How can a small protein cover a surface where oily side chains lie right beside charged ones? Nonpolar groups gain from being shielded from water, but charges pay for burial unless they find a partner. That is the problem posed by this site on a MarR family EPS-associated transcriptional regulator from a Gammaproteobacteria bacterium.

The target sequence: MTDNNKNNDKDLEVLRYLENQEKISQRELSANLGISLGKVNFILKALVEKGNVKARNFINNKNKRAYAYYLTPKGIEEKTRLTINFFKRKMQEYDDIKKELKQLEDEINKNKKENE

The starting design, a 68-residue minibinder: DEQEARELMILAIQAASYANLKKNPPAYSKEEIEEFIEIAKKQKENYKSERARKIVEKRIKYLEKLIQ

Modelled complex:
Amino acid sequence: MTDNNKNNDKDLEVLRYLENQEKISQRELSANLGISLGKVNFILKALVEKGNVKARNFINNKNKRAYAYYLTPKGIEEKTRLTINFFKRKMQEYDDIKKELKQLEDEINKNKKENE
Amino acid sequence: DEQEARELMILAIQAASYANLKKNPPAYSKEEIEEFIEIAKKQKENYKSERARKIVEKRIKYLEKLIQ
Repeated sequence: MTDNNKNNDKDLEVLRYLENQEKISQRELSANLGISLGKVNFILKALVEKGNVKARNFINNKNKRAYAYYLTPKGIEEKTRLTINFFKRKMQEYDDIKKELKQLEDEINKNKKENE
Repeated sequence: DEQEARELMILAIQAASYANLKKNPPAYSKEEIEEFIEIAKKQKENYKSERARKIVEKRIKYLEKLIQ
């Protein structure tokens, strides 16, 4: 797996979580995605700088400012592109695994015949 | 057909994003909603499948209501 695919996969995971929970904190993102808080902050800042995500403030239940994150129109197009690329890559990986398993199955069956 | 399957897959991927837009429309400015409309209009122009074009047309109509 290339470093570009790793970075794209994490961007996609963040974008997908934001679609479901705009009012999620960076700490919650860190916990849910299993990545450091610093990595989450870096990803979010980059997504905002690229124009894929925007931050909006609101007043929470404690009457304090909090942030919600939203995908922009550009962000929806980018998420679509990342999803398609991820799906295509995973389908190719699945096909490769299927071929390897078929080869192993054939070897197992050949060895069973030789032991008869 | 492969072209129709690709068009419907793209729209299915985007459906989650537009469901979120419906849930929280005040988060978006009029300019942002107009941009969503322009993206959808380009999709309608480029798509060959009638099923896909109908889905996009419904999306455009919803978005236009948000800025009336």

All structures and binding outcomes here are computed, not measured. Each trial mutates the template, meaning the best binder so far, and is compared with it.

## Trial 1: Glu35

Does p.Glu35Arg leave binding intact? Yes, predicted binding is essentially untouched. Either side chain rests against the target's Pro73 from the binder's second helix, which suggests that this contact cares little about charge. The starting design remains the template.

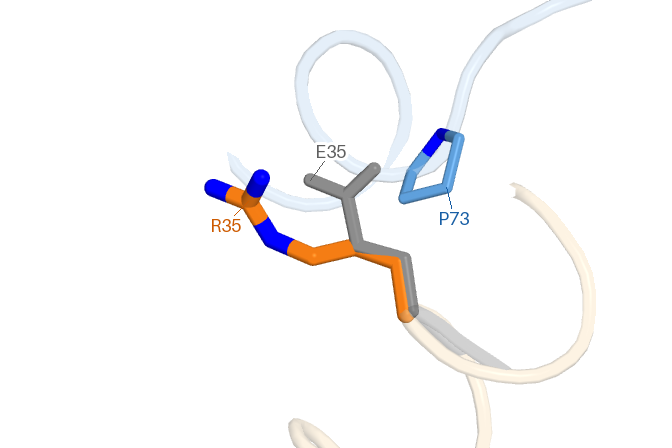
The p.Glu35Arg site, with the old side chain in gray, the new one in orange and target Pro73 in blue. Throughout, dashed lines are the polar contacts of just the one model drawn; some don't hold up in repeat predictions, and the text doesn't count them.

## Trial 2: Ile10

How does the p.Ile10Phe variant stack up against the template? Behind it, in the prediction. Isoleucine, in the first helix, meets target Ile84, while phenylalanine reaches target Thr80 as well. The rigid ring may fit awkwardly despite touching more surface, and it is not kept.

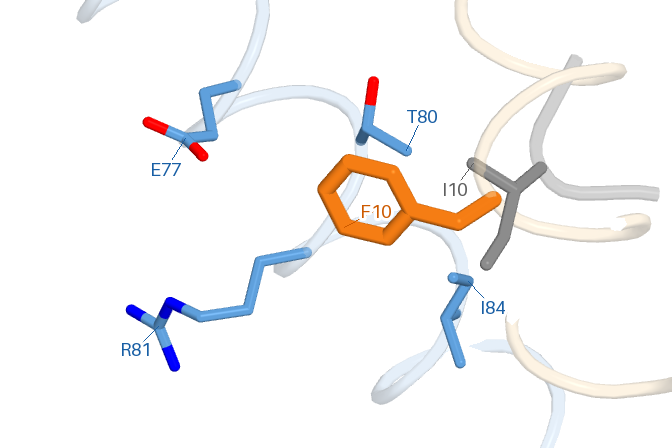
The p.Ile10Phe site with target Glu77, Thr80, Arg81 and Ile84.

## Trial 3: Tyr18 and Asn24

Do p.Tyr18Arg and p.Asn24Asp together make a weaker or stronger partner? Apparently neither, as modelled. Position 18, in the first helix, only grazes target Ile76 with either residue. In the loop, aspartate gives up asparagine's contact with target Tyr70. Binder Ser17 gains a hydrogen bond to target Lys79, while binder Gln14 and Glu32 lose some packing. These shifts may offset one another, and neither mutation is retained.

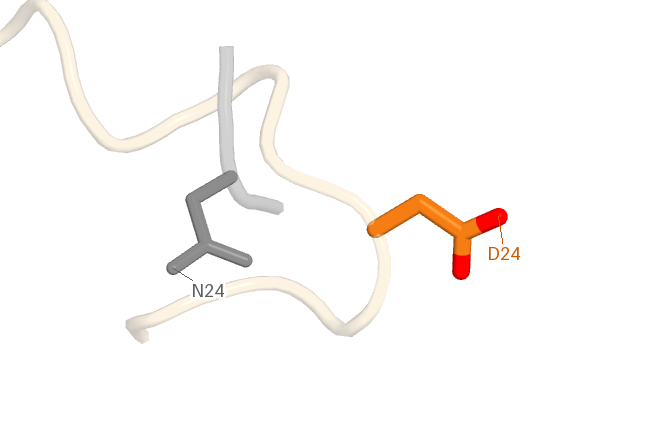
The p.Asn24Asp site, with the old binder laid onto the new pose and no target residue near enough to draw.

## Trial 4: Ser17

Does p.Ser17Val preserve binding? Yes, and it is predicted to improve it. Serine, in the first helix, hydrogen-bonds to target Glu19 and lies against target Ile76. Valine keeps only the latter contact, and binder Ile13 loses touch with target Ile84. A better nonpolar match probably outweighs a hydrogen bond that water can replace. Val17 enters the template.

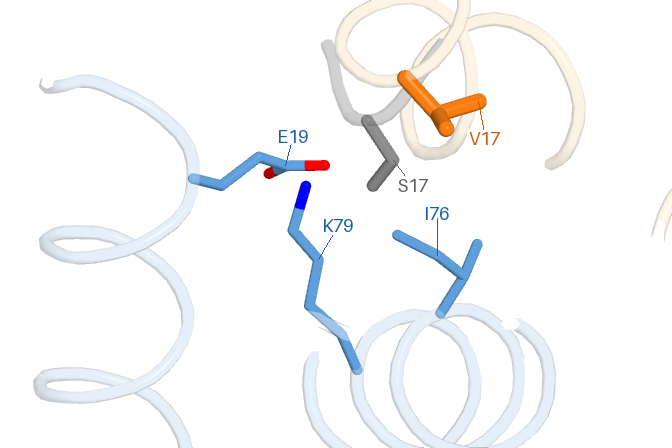
The p.Ser17Val site with target Glu19, Ile76 and Lys79.

## Trial 5: Ser29

Where does p.Ser29Gln stand against the template? Roughly level in computed binding. This loop serine has no consistent partner, whereas glutamine reaches target Arg56, and binder Ile10 picks up target Thr80. The extra contacts bring no evident benefit, so serine stays.

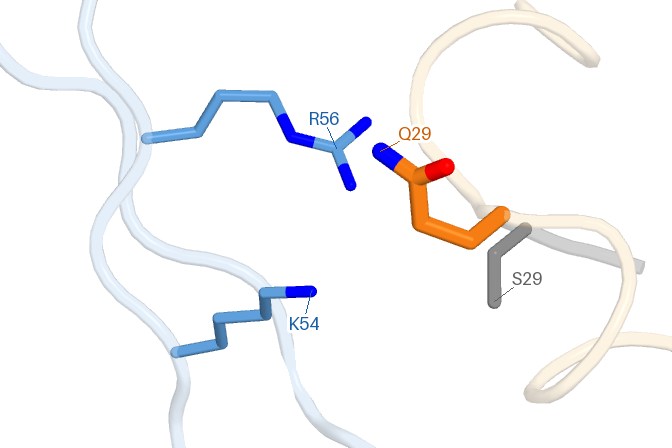
The p.Ser29Gln site with target Lys54 and Arg56.

## Trial 6: Ala27 and Ile39

Is the variant with p.Ala27Tyr and p.Ile39Lys a weaker or stronger partner? Much weaker, the prediction suggests. In the loop, tyrosine keeps alanine's contact with target Tyr70 but trades a backbone hydrogen bond to target Arg56 for a bond to target Glu22. In the second helix, lysine still lies against target Pro73 and Glu77, adding a salt bridge to the latter. A displaced loop or the loss of isoleucine's oily bulk could be responsible. Both mutations are dropped.

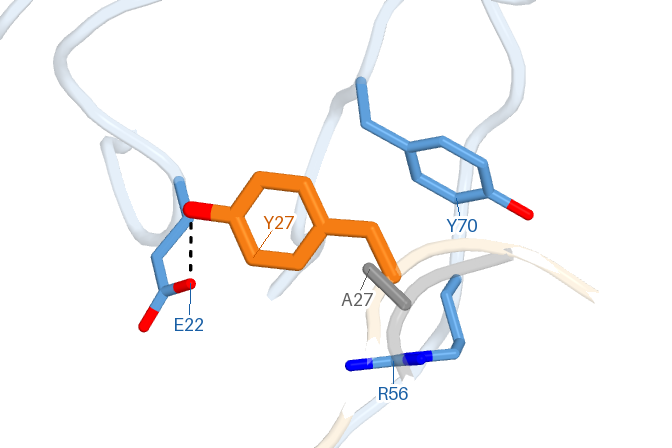
The p.Ala27Tyr site with target Glu22, Arg56 and Tyr70.

## Trial 7: Ile10 and Glu35

Do p.Ile10Val and p.Glu35Asp leave binding intact? Yes, it is computed to be about the same. Valine touches target Thr80 in place of Ile84, aspartate stays against target Pro73, and binder Ala27 slips off target Tyr70. The shorter pair seems tolerated, but the template is unchanged.

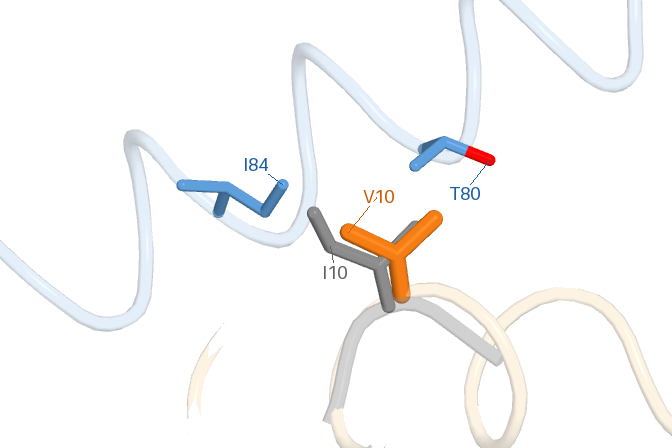
The p.Ile10Val site with target Thr80 and Ile84.

## Trial 8: Asn24 and Glu32

How does the combination of p.Asn24Tyr and p.Glu32Ser compare with the template? Far behind it in predicted binding. In the template, loop residue Asn24 hydrogen-bonds to target Tyr70, and Glu32, in the second helix, forms a salt bridge with target Lys54. The variant cannot be placed reliably, so lost charge pairing and crowding by tyrosine are only possibilities. Neither mutation is kept.

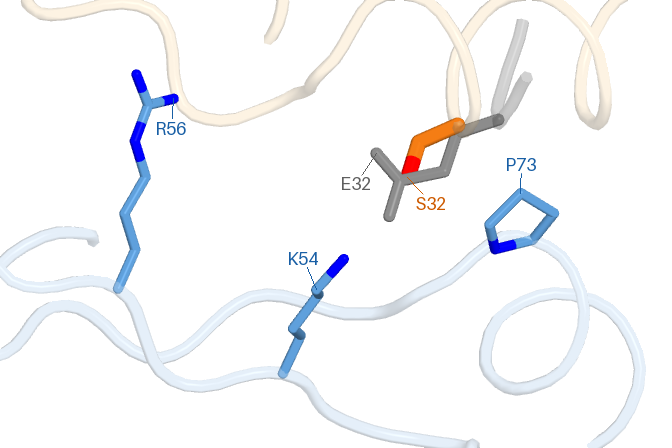
The p.Glu32Ser site with target Lys54, Arg56 and Pro73.

## Trial 9: Ile13

Does p.Ile13Phe make a weaker or stronger partner? A far weaker one, as modelled. Isoleucine, in the first helix, nestles against target Thr80 and Thr83 and has a backbone hydrogen bond to target Lys79. With phenylalanine, no trustworthy arrangement of the complex emerges, perhaps because the ring lacks room. Isoleucine stays.

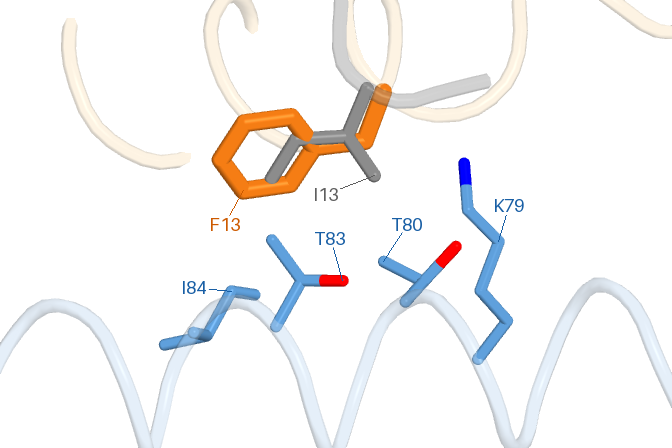
The p.Ile13Phe site with target Lys79, Thr80, Thr83 and Ile84.

## Trial 10: Ala16

Does p.Ala16Pro leave binding intact? Yes, and predicted binding improves. Alanine sits against target Glu19, while proline only brushes that residue and target Lys79. Binder Ile10 gains contact with target Thr80. Proline usually disrupts helices and might reshape the first helix usefully here, but the contacts do not really explain the gain. Pro16 joins the template.

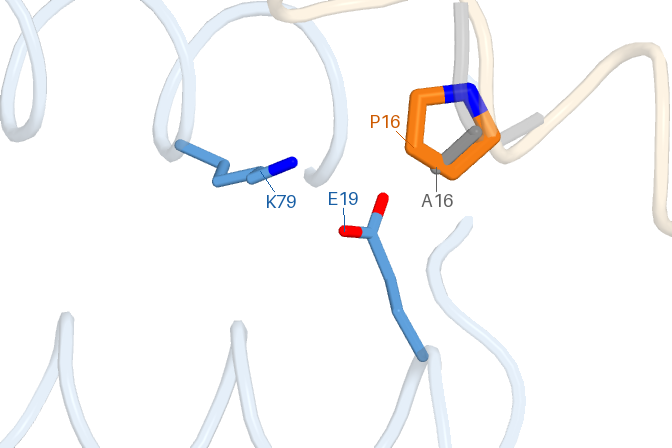
The p.Ala16Pro site with target Glu19 and Lys79.

## Trial 11: Asn20 and Pro26

How does the variant with p.Asn20Gln and p.Pro26Met stack up? Ahead of the template, by prediction. Asparagine, in the first helix, hydrogen-bonds to the backbone of target Glu19. The longer glutamine lies along that residue and bonds to the target's Leu18 backbone and Glu22. In the loop, methionine makes a backbone hydrogen bond to target Arg56, where proline has no lasting contact.

Binder Val17 and Tyr18 also settle against target Leu71 and Ile76, respectively, and binder Lys23 pairs with target Glu22. Longer reach and a freer loop backbone may both help, though their shares cannot be separated. Both mutations carry forward.

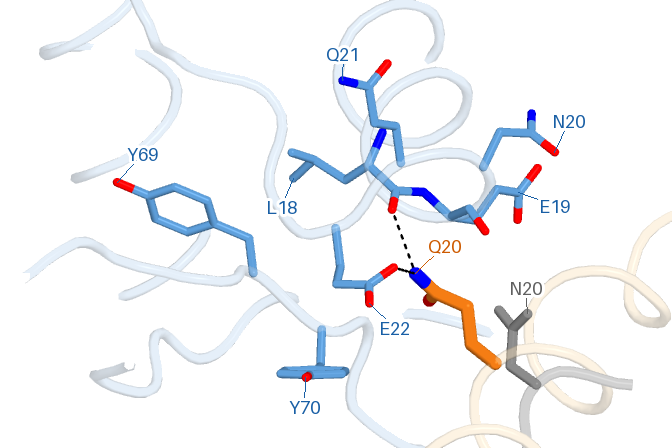
The p.Asn20Gln site with target residues including Leu18, Glu19, Glu22 and Tyr70.

## Trial 12: Lys23

Is the p.Lys23Leu variant a weaker or stronger partner? Weaker, it appears from the model. Lysine, at the end of the first helix, forms a salt bridge with target Glu22. Leucine finds no stable partner, and binder Gln20 loses its hydrogen bond to the same glutamate. The positive charge probably supports this polar cluster, and the template keeps it.

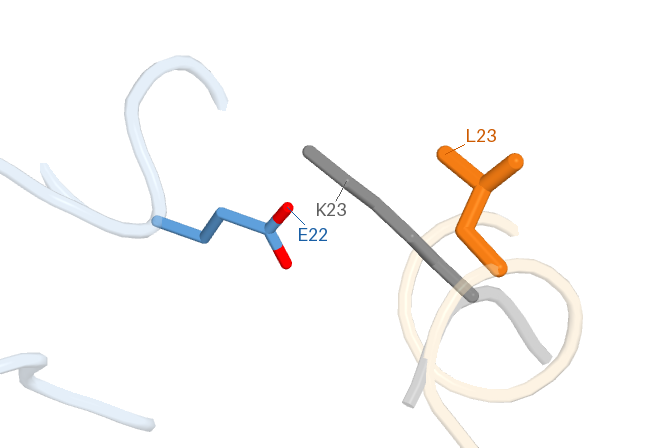
The p.Lys23Leu site with target Glu22.

## Trial 13: Tyr18

Does p.Tyr18Arg alone preserve binding? No, it impairs predicted binding. Tyrosine now rests on target Ile76, a contact arginine fails to hold. Binder Gln20 also loses its packing against target Glu19, and binder Lys23 its salt bridge. The same mutation is part of a neutral pair in trial 3, possibly because tyrosine is hardly engaged there. Tyrosine stays.

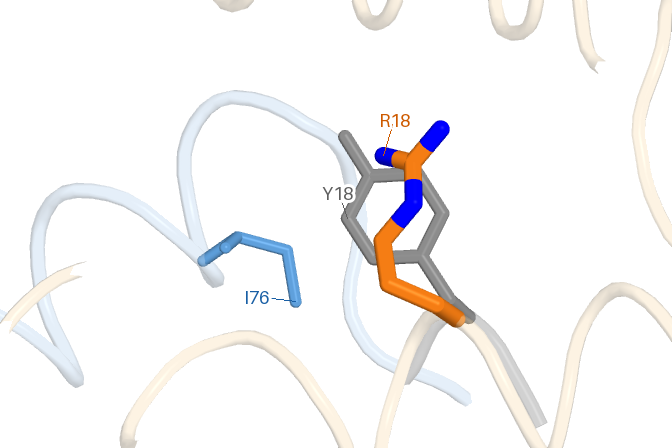
The p.Tyr18Arg site with target Ile76.

## Trial 14: Ile10 and Ile13

Where do p.Ile10Tyr and p.Ile13Tyr together put the design? Far behind the template in computed binding. The two isoleucines cover target Lys79, Thr80, Thr83 and Ile84, whereas the variant has no dependable placement. With trials 2 and 9, this suggests that aromatic rings suit this stretch poorly. Both mutations are discarded.

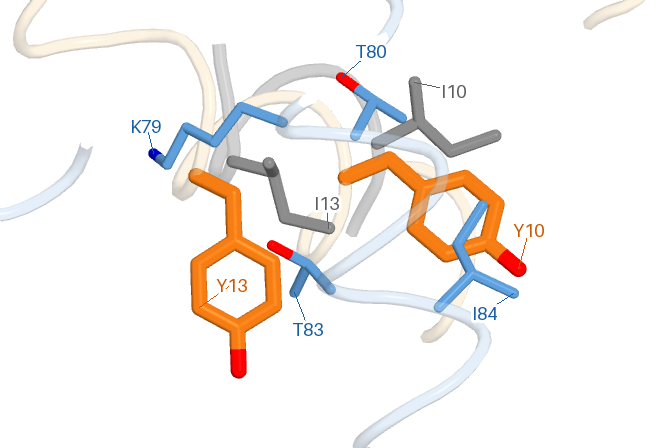
The p.Ile10Tyr and p.Ile13Tyr sites with target Lys79, Thr80, Thr83 and Ile84.

## Trial 15: Pro16 and Phe36

Do p.Pro16Arg and p.Phe36Trp make a weaker or stronger partner? Much weaker, according to the prediction. Arginine keeps proline's contact with target Glu19 and adds a hydrogen bond to target Asn20. Tryptophan, in the second helix, holds target Pro73 and Ile76 but loses Thr72. Binder Val17, Tyr18 and Gln20 lose contacts too. The larger ring may pry the surfaces apart, or removing proline may alter the first helix. Neither mutation is adopted.

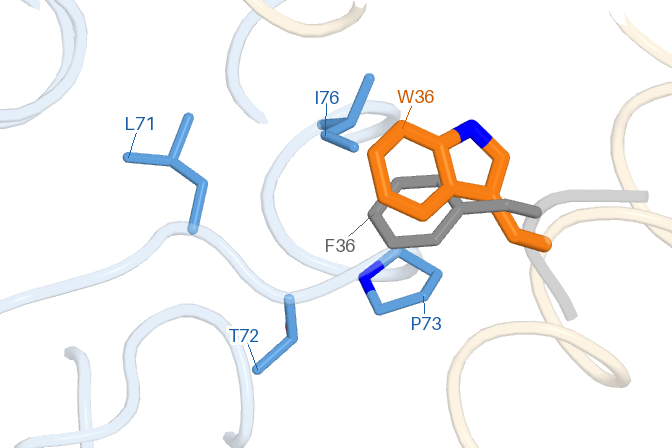
The p.Phe36Trp site with target Leu71, Thr72, Pro73 and Ile76.

## Trial 16: Lys23

Does p.Lys23Arg leave binding intact? Yes, and it is expected to strengthen it. Arginine preserves the salt bridge to target Glu22 and adds a hydrogen bond to the backbone of target Glu19, plausibly because its broad guanidinium group can serve both. Binder Gln20 gains contact with target Glu22 and a bond to the target's Tyr69 backbone. Although binder Arg6 now approaches the like-charged target Lys88, this variant becomes the template.

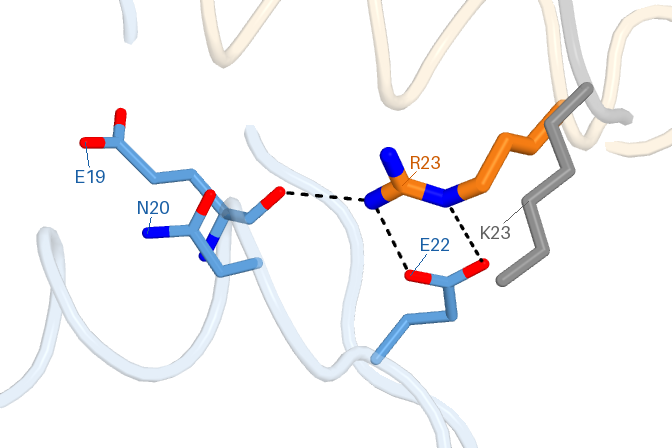
The p.Lys23Arg site with target Glu19, Asn20 and Glu22.

## Trial 17: Val17

How does p.Val17Asp compare with the template? It falls behind, as modelled. Valine by now touches target Glu19, Leu71 and Ile76. Aspartate keeps the Ile76 contact and gains a salt bridge to target Lys79, but puts its negative charge beside Glu19. Binder Ile13 also loses its packing against Lys79. Repulsion and lost nonpolar contact probably outweigh the bridge, and valine stays.

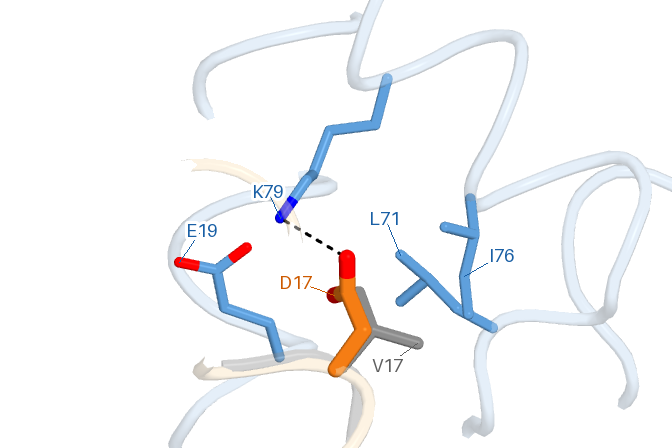
The p.Val17Asp site with target Glu19, Leu71, Ile76 and Lys79.

## Trial 18: Arg6

Is the p.Arg6Val variant a weaker or stronger partner? Apparently neither, in the prediction. Valine, early in the first helix, removes the positive charge near target Lys88 and makes no regular contact itself. Water may already screen that repulsion. The mutation is not kept.

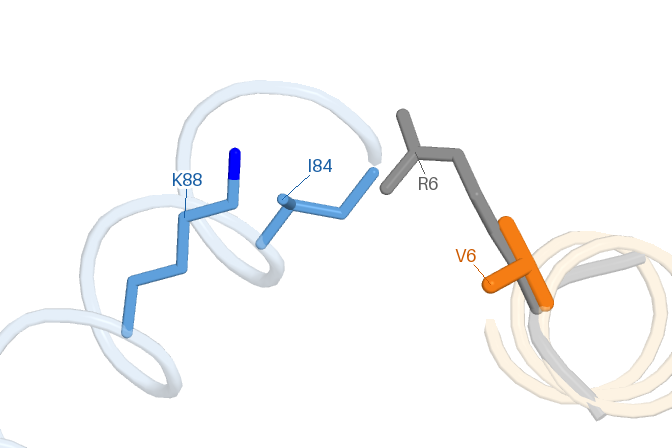
The p.Arg6Val site with target Ile84 and Lys88.

## Trial 19: Ala27

Does p.Ala27Leu preserve binding? No, predicted binding drops sharply. Alanine tucks against target Arg56 and Tyr70, with a backbone hydrogen bond to target Lys54. Leucine keeps the Tyr70 contact but no longer packs against Arg56, and its backbone bond shifts to that arginine. Binder Tyr18 leaves target Ile76, and binder Gln20 loses its bond to target Tyr69. Extra bulk probably displaces the loop, which would also fit trial 6. Alanine stays.

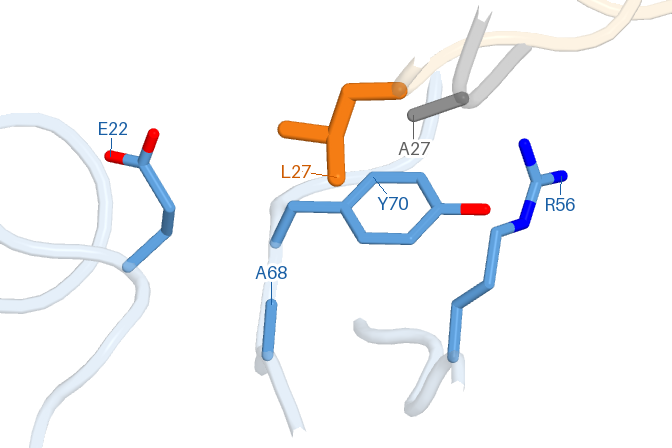
The p.Ala27Leu site with target Glu22, Arg56, Ala68 and Tyr70.

## What does this target want?

The best design is the template from trial 16, carrying p.Ala16Pro, p.Ser17Val, p.Asn20Gln, p.Lys23Arg and p.Pro26Met. It is predicted to bind far better than the start, with a confidently modelled interface.

Its sequence: DEQEARELMILAIQAPVYAQLKRNPMAYSKEEIEEFIEIAKKQKENYKSERARKIVEKRIKYLEKLIQ

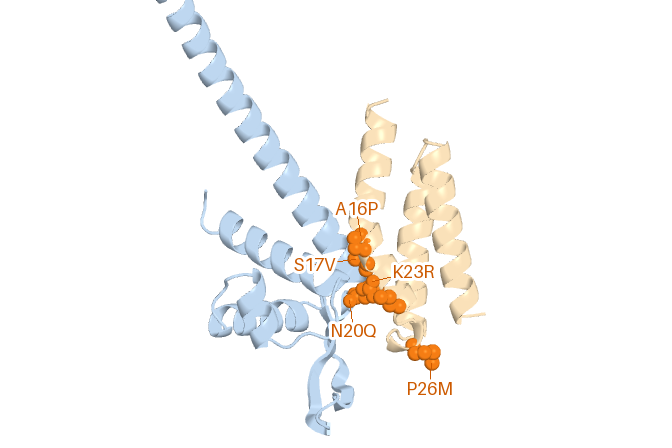
The whole final complex, with the target in pale blue, the binder in pale orange and side chains that differ from the start as orange spheres.

The predictions favor closely fitted nonpolar groups along the target surface from Leu71 to Ile84. On the binder, that means branched aliphatic residues at 10, 13 and 17, with Tyr18, Phe36 and Ile39 alongside, although the last two are tested only in paired mutations. Proline is favored over alanine at 16, for unclear reasons.

Around target Glu19 and Glu22, the predictions favor long hydrogen-bond donors and positive charge: binder Arg23 and Gln20, the latter introduced together with Met26. The binder loop does best with a small alanine at 27, and the salt bridge from binder Glu32 to target Lys54 may be worth preserving. Binder positions 6, 29 and 35 tolerate the mutations tried.

The models disfavor aromatic rings at binder positions 10 and 13, bulk at 27, an acid at 17 and loss of the charge at 23. An added contact or salt bridge does not by itself promise better predicted binding, since the neighboring contacts also have to hold.